Nanobody design against a helicase-associated domain, one mutation at a time

The target is the helicase-associated domain-containing protein from Roseburia, and the sequence shown may be only one domain of it.

Target sequence: MYRNPVREGENKMRLRRIKFWLSVFEMKLINLPSICFRKKKWIHYVKKLKQLIEEQNARGEPENRTIKMLQEQMEEWIYSERHLPKKERFFLNKLFLLLE

Starting nanobody sequence, numbered sequentially along the chain rather than by an antibody scheme: DVQLVESGGGLVQAGGSLRVSCAASGRINDDYTIGWFRQAPGKEREFVAAILLKYDKGYYADSVKGRFTISRDSAKNTVYLQMNSLKPEDTAVYYCAAINRRSGGTFVEAEAYNYWGQGTQVTVSS

Folding the sequences together gives this model.
């Protein structure tokens, strides 16, 4: 498999942006009122994504594979929460878009 | 414009199996989500199954999980729905549908799909 230095650089920058925005998003969630629907669960999901990034980095996995794994994990969670009313899923959908 | 053509519908006895196919015009790439929906007389169209091609991963409505399997032929522009242990309640017109962009988890919603087939009738007799 050929390495493409330009594509590798793009994926590195994309993953850095994702990690940064996950941290920003986590802080926004933490600062929400405690009565917000499923606040703790959404914070837990963000922390799990950050943990996955660190685990993949420690294993030396390619950044594009890490990004794909994050996106797949989000699809799993969106599906698992599909029965929640739309307003209860708002932050999950925002989290999904963040991984674009 | 994408055209979807369902085939393989028919009459089958309860407990039986049937495989429906969804053929797409042109080659389906990994950005597509292909879904199956069904509509029984007097009812709204409901989600049955979807395959997210980027991950080669199938998702199923609770009512069909464990009985239906969605898959694709990577050499063809064709998605299959294998329906086992059929019940009279599965009787409906089955529609294939496609989204030409990531669904964002909206693949269970018929409104998210841009392309639809004409449907194929599946009838399960008791």
């Amino acid at each position: 498999m050929y390495r493409n230095p330009v594509r590798e650089g793009e994926n590195k920058m994309r993953l850095r942006r994702i990690k940064f925005w996950l941290s920003v998003f986590e802080m926004k969630l933490i600062n929400l009122p405690s009565i917000c629907f499923r606040k703790k669960k959404w914070i837990h999901y963000v922390k799990k994504l950050k943990q996955l990034i660190e685990e993949q980095n420690a294993r030396g996995e390619p950044e594009n594979r890490t990004i794909k794994m994050l996106q797949e994990q989000m699809e799993e969670w969106i599906y698992s929460e599909r029965h929640l009313p739309k307003k209860e899923r708002f932050f999950l959908n925002k989290l999904f878009l963040l991984l674009e | 414009d994408v055209q979807l053509v369902e085939s393989g519908g028919g009459l089958v006895q309860a407990g039986g199996s049937l495989r429906v196919s969804c053929a797409a015009s042109g080659r389906i790439n990994d950005d597509y989500t292909i879904g199956w929906f069904r509509q029984a007389p007097g009812k709204e169209r409901e989600f049955v199954a979807a395959i997210l091609l980027k991950y080669d991963k199938g998702y199923y409505a609770d009512s069909v999980k464990g009985r239906f399997t969605i898959s694709r032929d990577s050499a063809k522009n064709t998605v299959y729905l294998q329906m086992n242990s059929l019940k009279p309640e599965d009787t409906a017109v089955y529609y294939c549908a496609a989204i030409n962009r990531r669904s964002g988890g909206t693949f269970v919603e018929a409104e998210a799909y841009n392309y639809w087939g004409q449907g194929t009738q599946v009838t399960v007799s008791s």

Every structure and every binding outcome here is computed, scored from a model's view of the interface, and none has been measured.

Q: Should p.Thr33Ser, in CDR1 of the nanobody, be avoided?

A: No, it is predicted to boost binding by a large margin. Neither Thr33 nor Ser33 holds a steady contact with the target, so the residue itself doesn't explain the gain. The modelled changes lie elsewhere in the binder: Tyr55 hydrogen-bonds through its side chain to the backbone of the target's Glu72, Lys65 hydrogen-bonds to the target's Tyr79, and Arg101 forms a salt bridge with the target's Glu75. Two contacts disappear: Gly105's backbone hydrogen bond to Glu75 and Val108's packing against Tyr79. Serine is one methyl group smaller than threonine, which may let the loops settle differently, but that is a guess. The mutation joins the parent sequence.

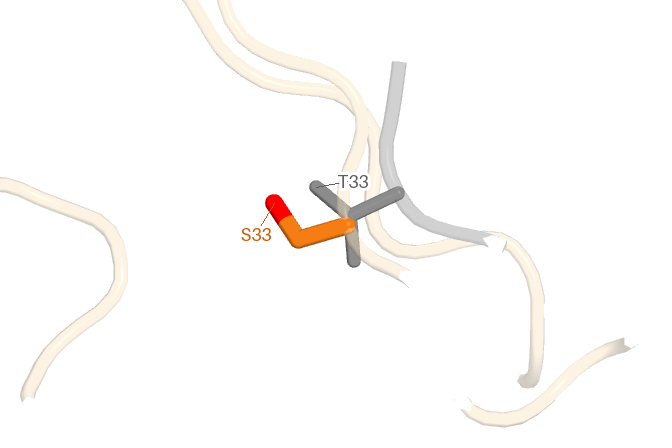
p.Thr33Ser, with the old side chain in gray and the new one in orange; target residues would be blue, but none is close enough to be drawn. Each close-up shows one of several predicted models, with close polar atoms joined by dashes; the text counts only contacts that most of the models share.

Q: Real talk, is p.Thr106Leu in CDR3 bad news for binding?

A: No, good news: predicted binding rises plainly over the parent sequence. Thr106 rests against the target's Ile78. Leu106 keeps that contact and also reaches Arg89 and Asn93 of the target. Leucine is larger and more greasy than threonine, so the likely benefit is a broader nonpolar contact, with Ile78 as its most natural partner. This mutation is carried forward too, alongside Ser33.

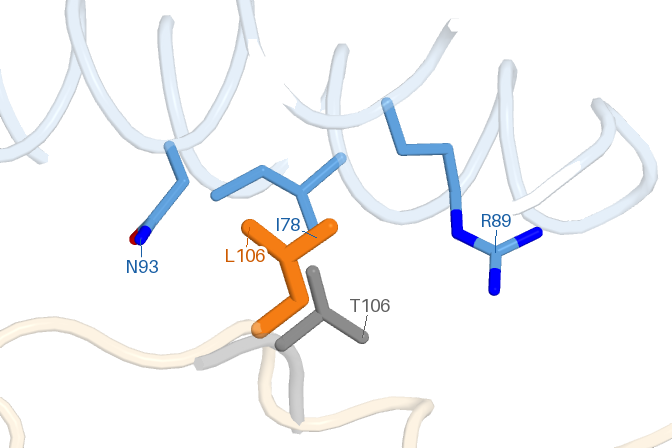
p.Thr106Leu beside the target's Ile78, Arg89 and Asn93.

Q: Tell me what p.Gly105Gln, next door in CDR3, does to affinity for the target.

A: Lowers it, by a wide margin in the prediction. In the parent sequence, Gly105 has no side chain to offer, but its backbone hydrogen-bonds to the target's Asn93. With Gln105 that bond is gone and only a faint contact with Asn93 remains. The probable reason is bulk: a long side chain may keep the backbone from coming as close. Glycine stays in the parent sequence.

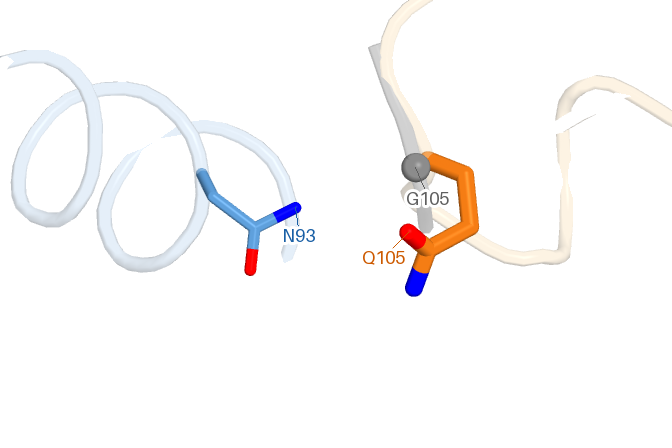
p.Gly105Gln beside the target's Asn93.

Q: In what direction, if any, would p.Tyr59Trp in CDR2 move binding to the target?

A: Downward, and far, according to the model. Tyr59 hydrogen-bonds to the target's Glu76 and lies against both Glu76 and Tyr79. With Trp59 the model can't settle on a reliable placement of the complex, so no new contacts can be read. Tryptophan is aromatic too, but it is bulkier and lacks tyrosine's hydroxyl, so an aromatic ring alone doesn't seem to be enough here. Tyr59 is kept.

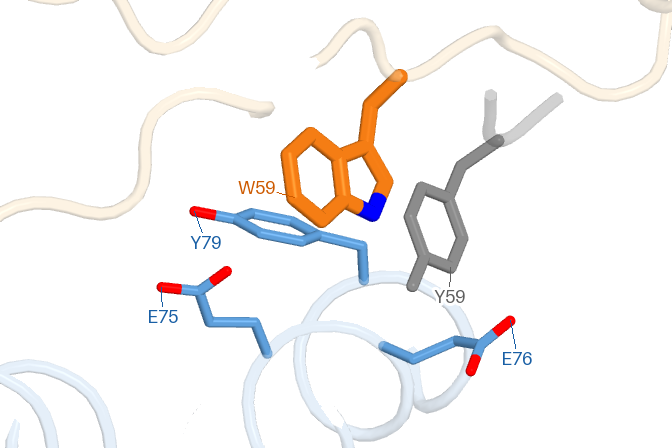
p.Tyr59Trp near the target's Glu75, Glu76 and Tyr79.

Q: Is p.Tyr59Gln, at the same CDR2 position, deleterious to binding of the target?

A: Yes, strongly deleterious by prediction. Again the model finds no dependable arrangement, and the parent's contacts with the target's Glu76 and Tyr79 can't be counted on. Glutamine can hydrogen-bond but has no aromatic ring, so polarity alone doesn't appear to replace tyrosine either. The parent sequence is unchanged.

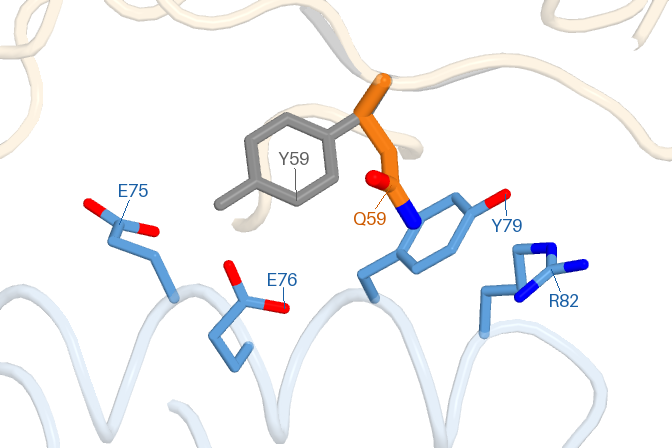
p.Tyr59Gln laid onto the earlier design's pose, near the target's Glu75, Glu76, Tyr79 and Arg82.

Q: Should p.Tyr55Phe, also in CDR2, be avoided?

A: Not necessarily; it is predicted to be about neutral. Tyr55 touches the target's Lys68 and Glu72, and its side chain hydrogen-bonds to the backbone of Glu72. Phe55 has no hydroxyl and loses that bond, yet its ring still covers Lys68 and Glu72 and now also meets Gln71 and Glu75. The wider contact may offset the missing hydrogen bond. With no clear gain, Tyr55 stays.

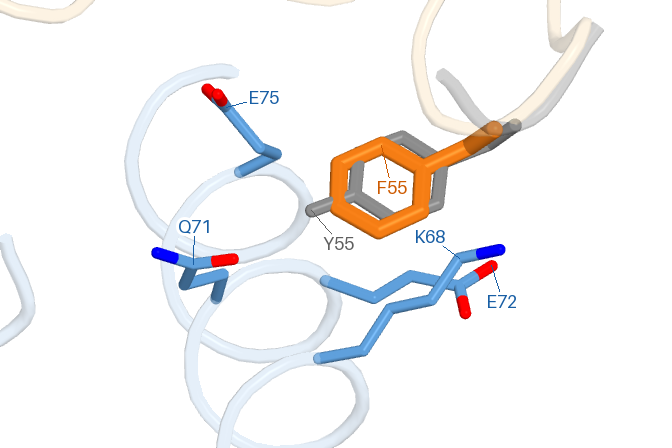
p.Tyr55Phe over the target's Lys68, Gln71, Glu72 and Glu75.

Q: Real talk, is p.Gly104Ser in CDR3 bad news for binding?

A: Yes, predicted binding suffers, plainly though not drastically. The contacts don't say why: before and after, residue 104 only grazes the target's Asn93, Phe96 and Leu97. Glycine gives a backbone unusual freedom, and even a small side chain restricts it, so a less comfortable loop is a possible cause. Gly104 remains.

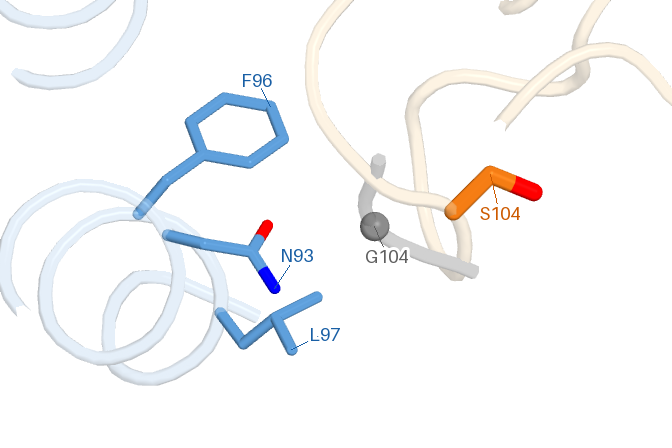
p.Gly104Ser near the target's Asn93, Phe96 and Leu97.

Q: Tell me what p.Phe107Ser in CDR3 does to affinity for the target.

A: Lowers it, with a large predicted loss. Phe107 sits against the target's Glu75, Ile78 and Tyr79. Once it is serine, the model no longer gives a trustworthy placement. Serine is small and polar, so it can't supply the nonpolar, aromatic surface that phenylalanine offers to Ile78 and Tyr79. Phe107 is retained.

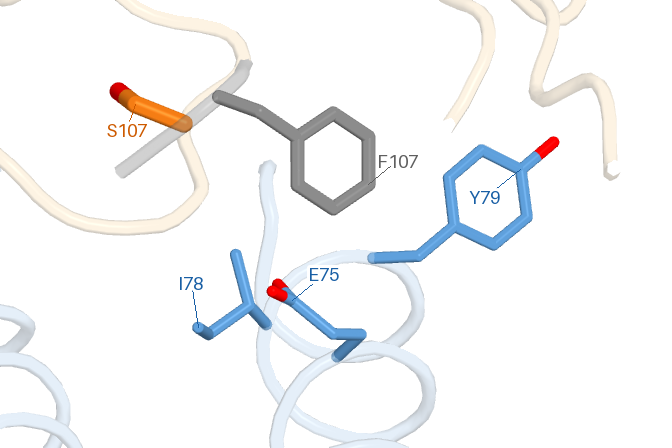
p.Phe107Ser laid onto the earlier design's pose, near the target's Glu75, Ile78 and Tyr79.

Q: In what direction, if any, would p.Arg102His in CDR3 move binding to the target?

A: Downward, and sharply, in the prediction. Arg102 lies along the target's Glu100 and forms a salt bridge with it. With His102 the modelled complex becomes too uncertain to read. Histidine is shorter than arginine and mostly uncharged at neutral pH, so it is likely a weaker partner for an acidic residue. The parent sequence keeps its arginine.

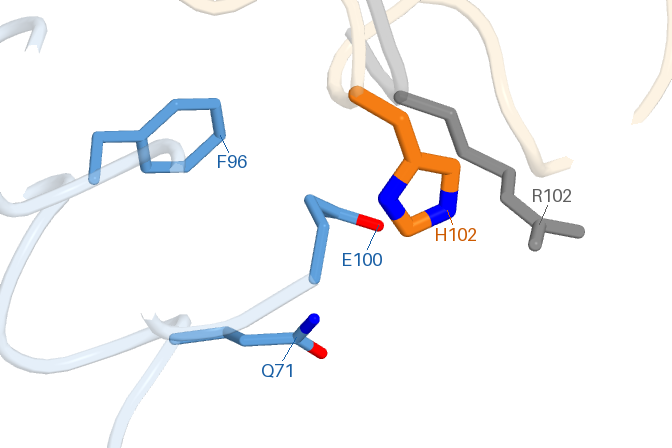
p.Arg102His laid onto the earlier design's pose, near the target's Gln71, Phe96 and Glu100.

Q: Is p.Tyr55Asn in CDR2 deleterious to binding of the target?

A: Yes, deleterious, with a large predicted drop. Tyr55's contacts with the target's Lys68 and Glu72 vanish, including the hydrogen bond to the Glu72 backbone, and Asn55 manages only a slight touch on Glu75. Elsewhere, the binder's Phe107 loses its contact with Tyr79. Phenylalanine was tolerated at this position and asparagine is not, which suggests that the aromatic ring matters more than polarity. Tyr55 stays in place.

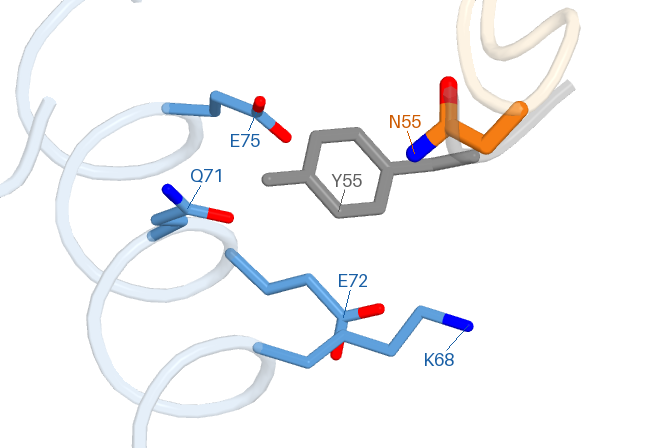
p.Tyr55Asn near the target's Lys68, Gln71, Glu72 and Glu75.

Q: Should p.Glu109Ile in CDR3 be avoided?

A: Yes, binding is predicted to drop a long way. Glu109 forms a salt bridge with the target's Arg89 and rests against it. Isoleucine has no charge to pair with arginine, and the model offers no firm placement for the altered complex. Losing that charge pair is the simplest explanation. Glu109 is kept.

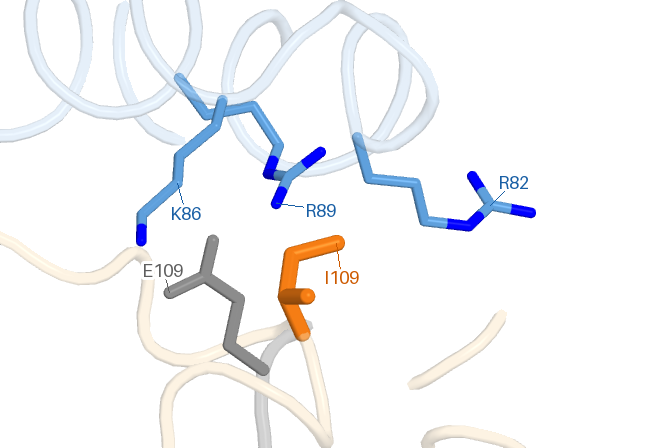
p.Glu109Ile near the target's Arg82, Lys86 and Arg89.

Q: Real talk, is p.Lys57Asp in CDR2 bad news for binding?

A: Yes, predicted binding suffers badly. Lys57 makes a salt bridge with the target's Glu76. Aspartate reverses the charge, so attraction would probably turn into repulsion between two acidic residues. The model can't place this variant with any assurance, and the parent sequence keeps its lysine.

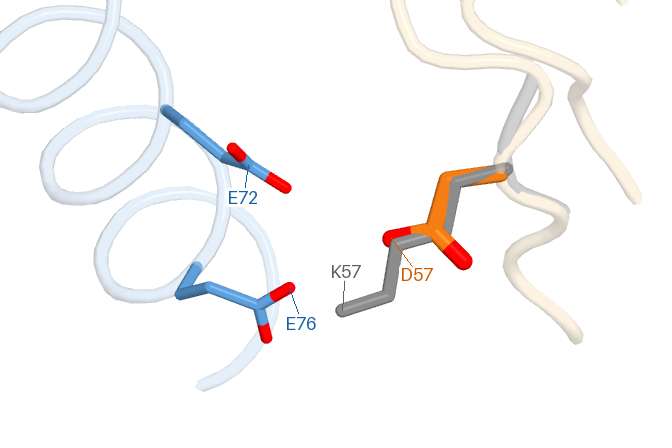
p.Lys57Asp laid onto the earlier design's pose, near the target's Glu72 and Glu76.

Q: Tell me what p.Ser103Tyr in CDR3 does to affinity for the target.

A: Leaves it about unchanged, as far as the model can tell. Ser103 has only a marginal contact with the target's Leu97, and Tyr103, despite its much larger side chain, does no better. The neighbouring Arg102 loses its packing against Glu100. The added ring seems to find little to hold, which fits a flat result. Ser103 stays.

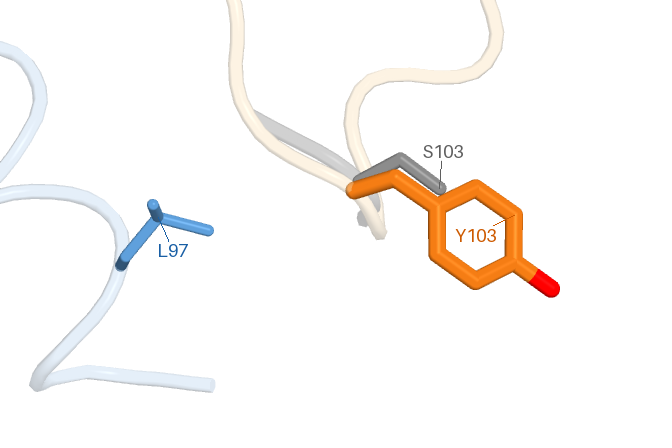
p.Ser103Tyr near the target's Leu97.

Q: In what direction, if any, would p.Phe107Lys in CDR3 move binding to the target?

A: Downward, by a large predicted margin. Phe107's contacts with the target's Glu75, Ile78 and Tyr79 are replaced by no reliable arrangement at all. Lysine could in principle pair with the acidic Glu75, but it lacks an aromatic ring. As with serine in the earlier round, what goes missing is the nonpolar, aromatic face. Phe107 remains.

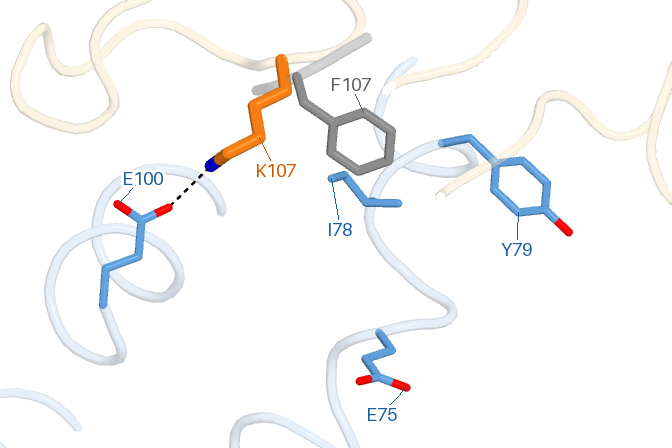
p.Phe107Lys near the target's Glu75, Ile78, Tyr79 and Glu100.

Q: Is p.Tyr59Thr in CDR2 deleterious to binding of the target?

A: Yes, strongly deleterious by prediction. Threonine keeps a hydroxyl but is much smaller and has no ring, and the model again fails to settle on a placement. Tryptophan has a ring without the hydroxyl, and glutamine has polarity without the ring. Together, the three rounds suggest that tyrosine's combination of the two is what suits the target's Glu76 and Tyr79. Tyr59 stays.

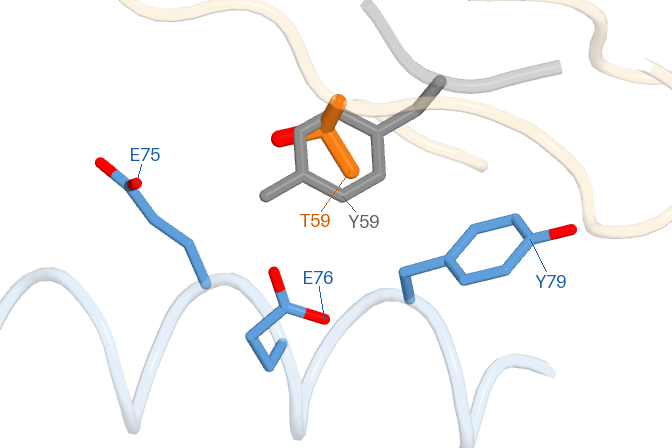
p.Tyr59Thr near the target's Glu75, Glu76 and Tyr79.

Q: Should p.Gly104Phe in CDR3 be avoided?

A: Yes, binding is predicted to drop plainly. Gly104's light touches on the target's Asn93, Phe96 and Leu97 give way to no steady contact, even though a large aromatic group has been added. Arg102 also loses its packing against Glu100. The bulk probably disturbs the loop more than it helps. Glycine is kept.

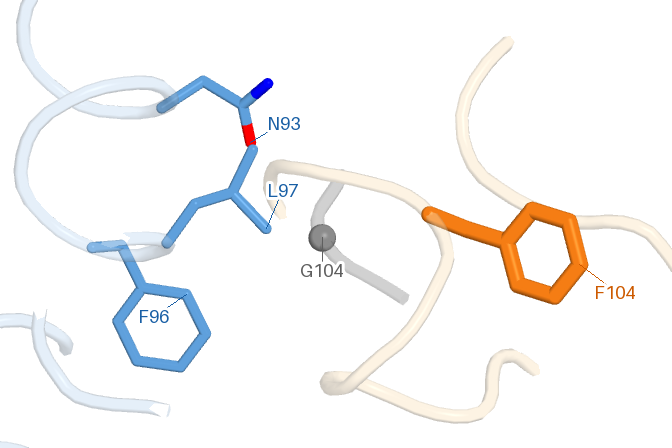
p.Gly104Phe near the target's Asn93, Phe96 and Leu97.

Q: Real talk, is p.Gly104Leu, at the same position, bad news for binding?

A: Yes, predicted binding suffers heavily. Leu104 does gain a real contact with the target's Leu97, a sensible nonpolar match, but Arg102 again loses its packing against Glu100. One new contact evidently doesn't pay for the change. Serine, phenylalanine and leucine all do worse here, so having any side chain at all may be the problem. The parent sequence stands.

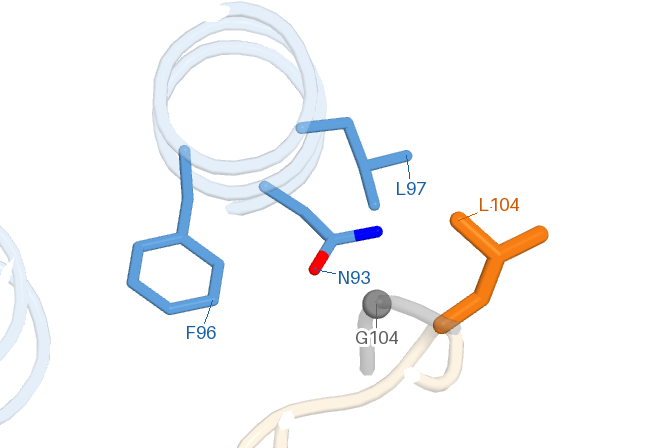
p.Gly104Leu near the target's Asn93, Phe96 and Leu97.

The best design overall is therefore the starting nanobody with p.Thr33Ser and p.Thr106Leu, and its predicted binding is far better than the start's.

Final nanobody sequence: DVQLVESGGGLVQAGGSLRVSCAASGRINDDYSIGWFRQAPGKEREFVAAILLKYDKGYYADSVKGRFTISRDSAKNTVYLQMNSLKPEDTAVYYCAAINRRSGGLFVEAEAYNYWGQGTQVTVSS

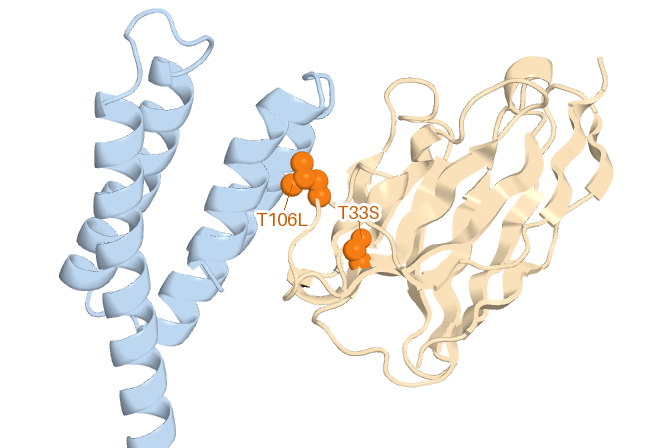
The whole final complex, with the target in pale blue, the binder in pale orange, and the side chains that differ from the start as orange spheres.

What does this target want from a binder? The predictions favor matching its charges. Its acidic Glu76 and Glu100 call for basic partners, filled here by Lys57 and Arg102, while its basic Arg89 calls for an acidic one, Glu109. Removing, weakening or reversing these charges is predicted to be costly.

Between the charges, the predictions favor aromatic side chains. Position 59 wants tyrosine itself, facing Glu76 and Tyr79. Position 55 accepts tyrosine or phenylalanine over Lys68 and Glu72, but not asparagine. Position 107 wants phenylalanine against Ile78 and Tyr79, not something small or charged. At 106, leucine is favored over threonine for its wider reach around Ile78.

Positions 104 and 105 are best left as glycine: every side chain tried there lowers predicted binding, although the contacts only partly explain why. Position 103 seems indifferent to the one change tried. Serine at 33 helps in the model without touching the target, a reminder that a residue away from the contact surface can still matter, even when the reason stays unclear.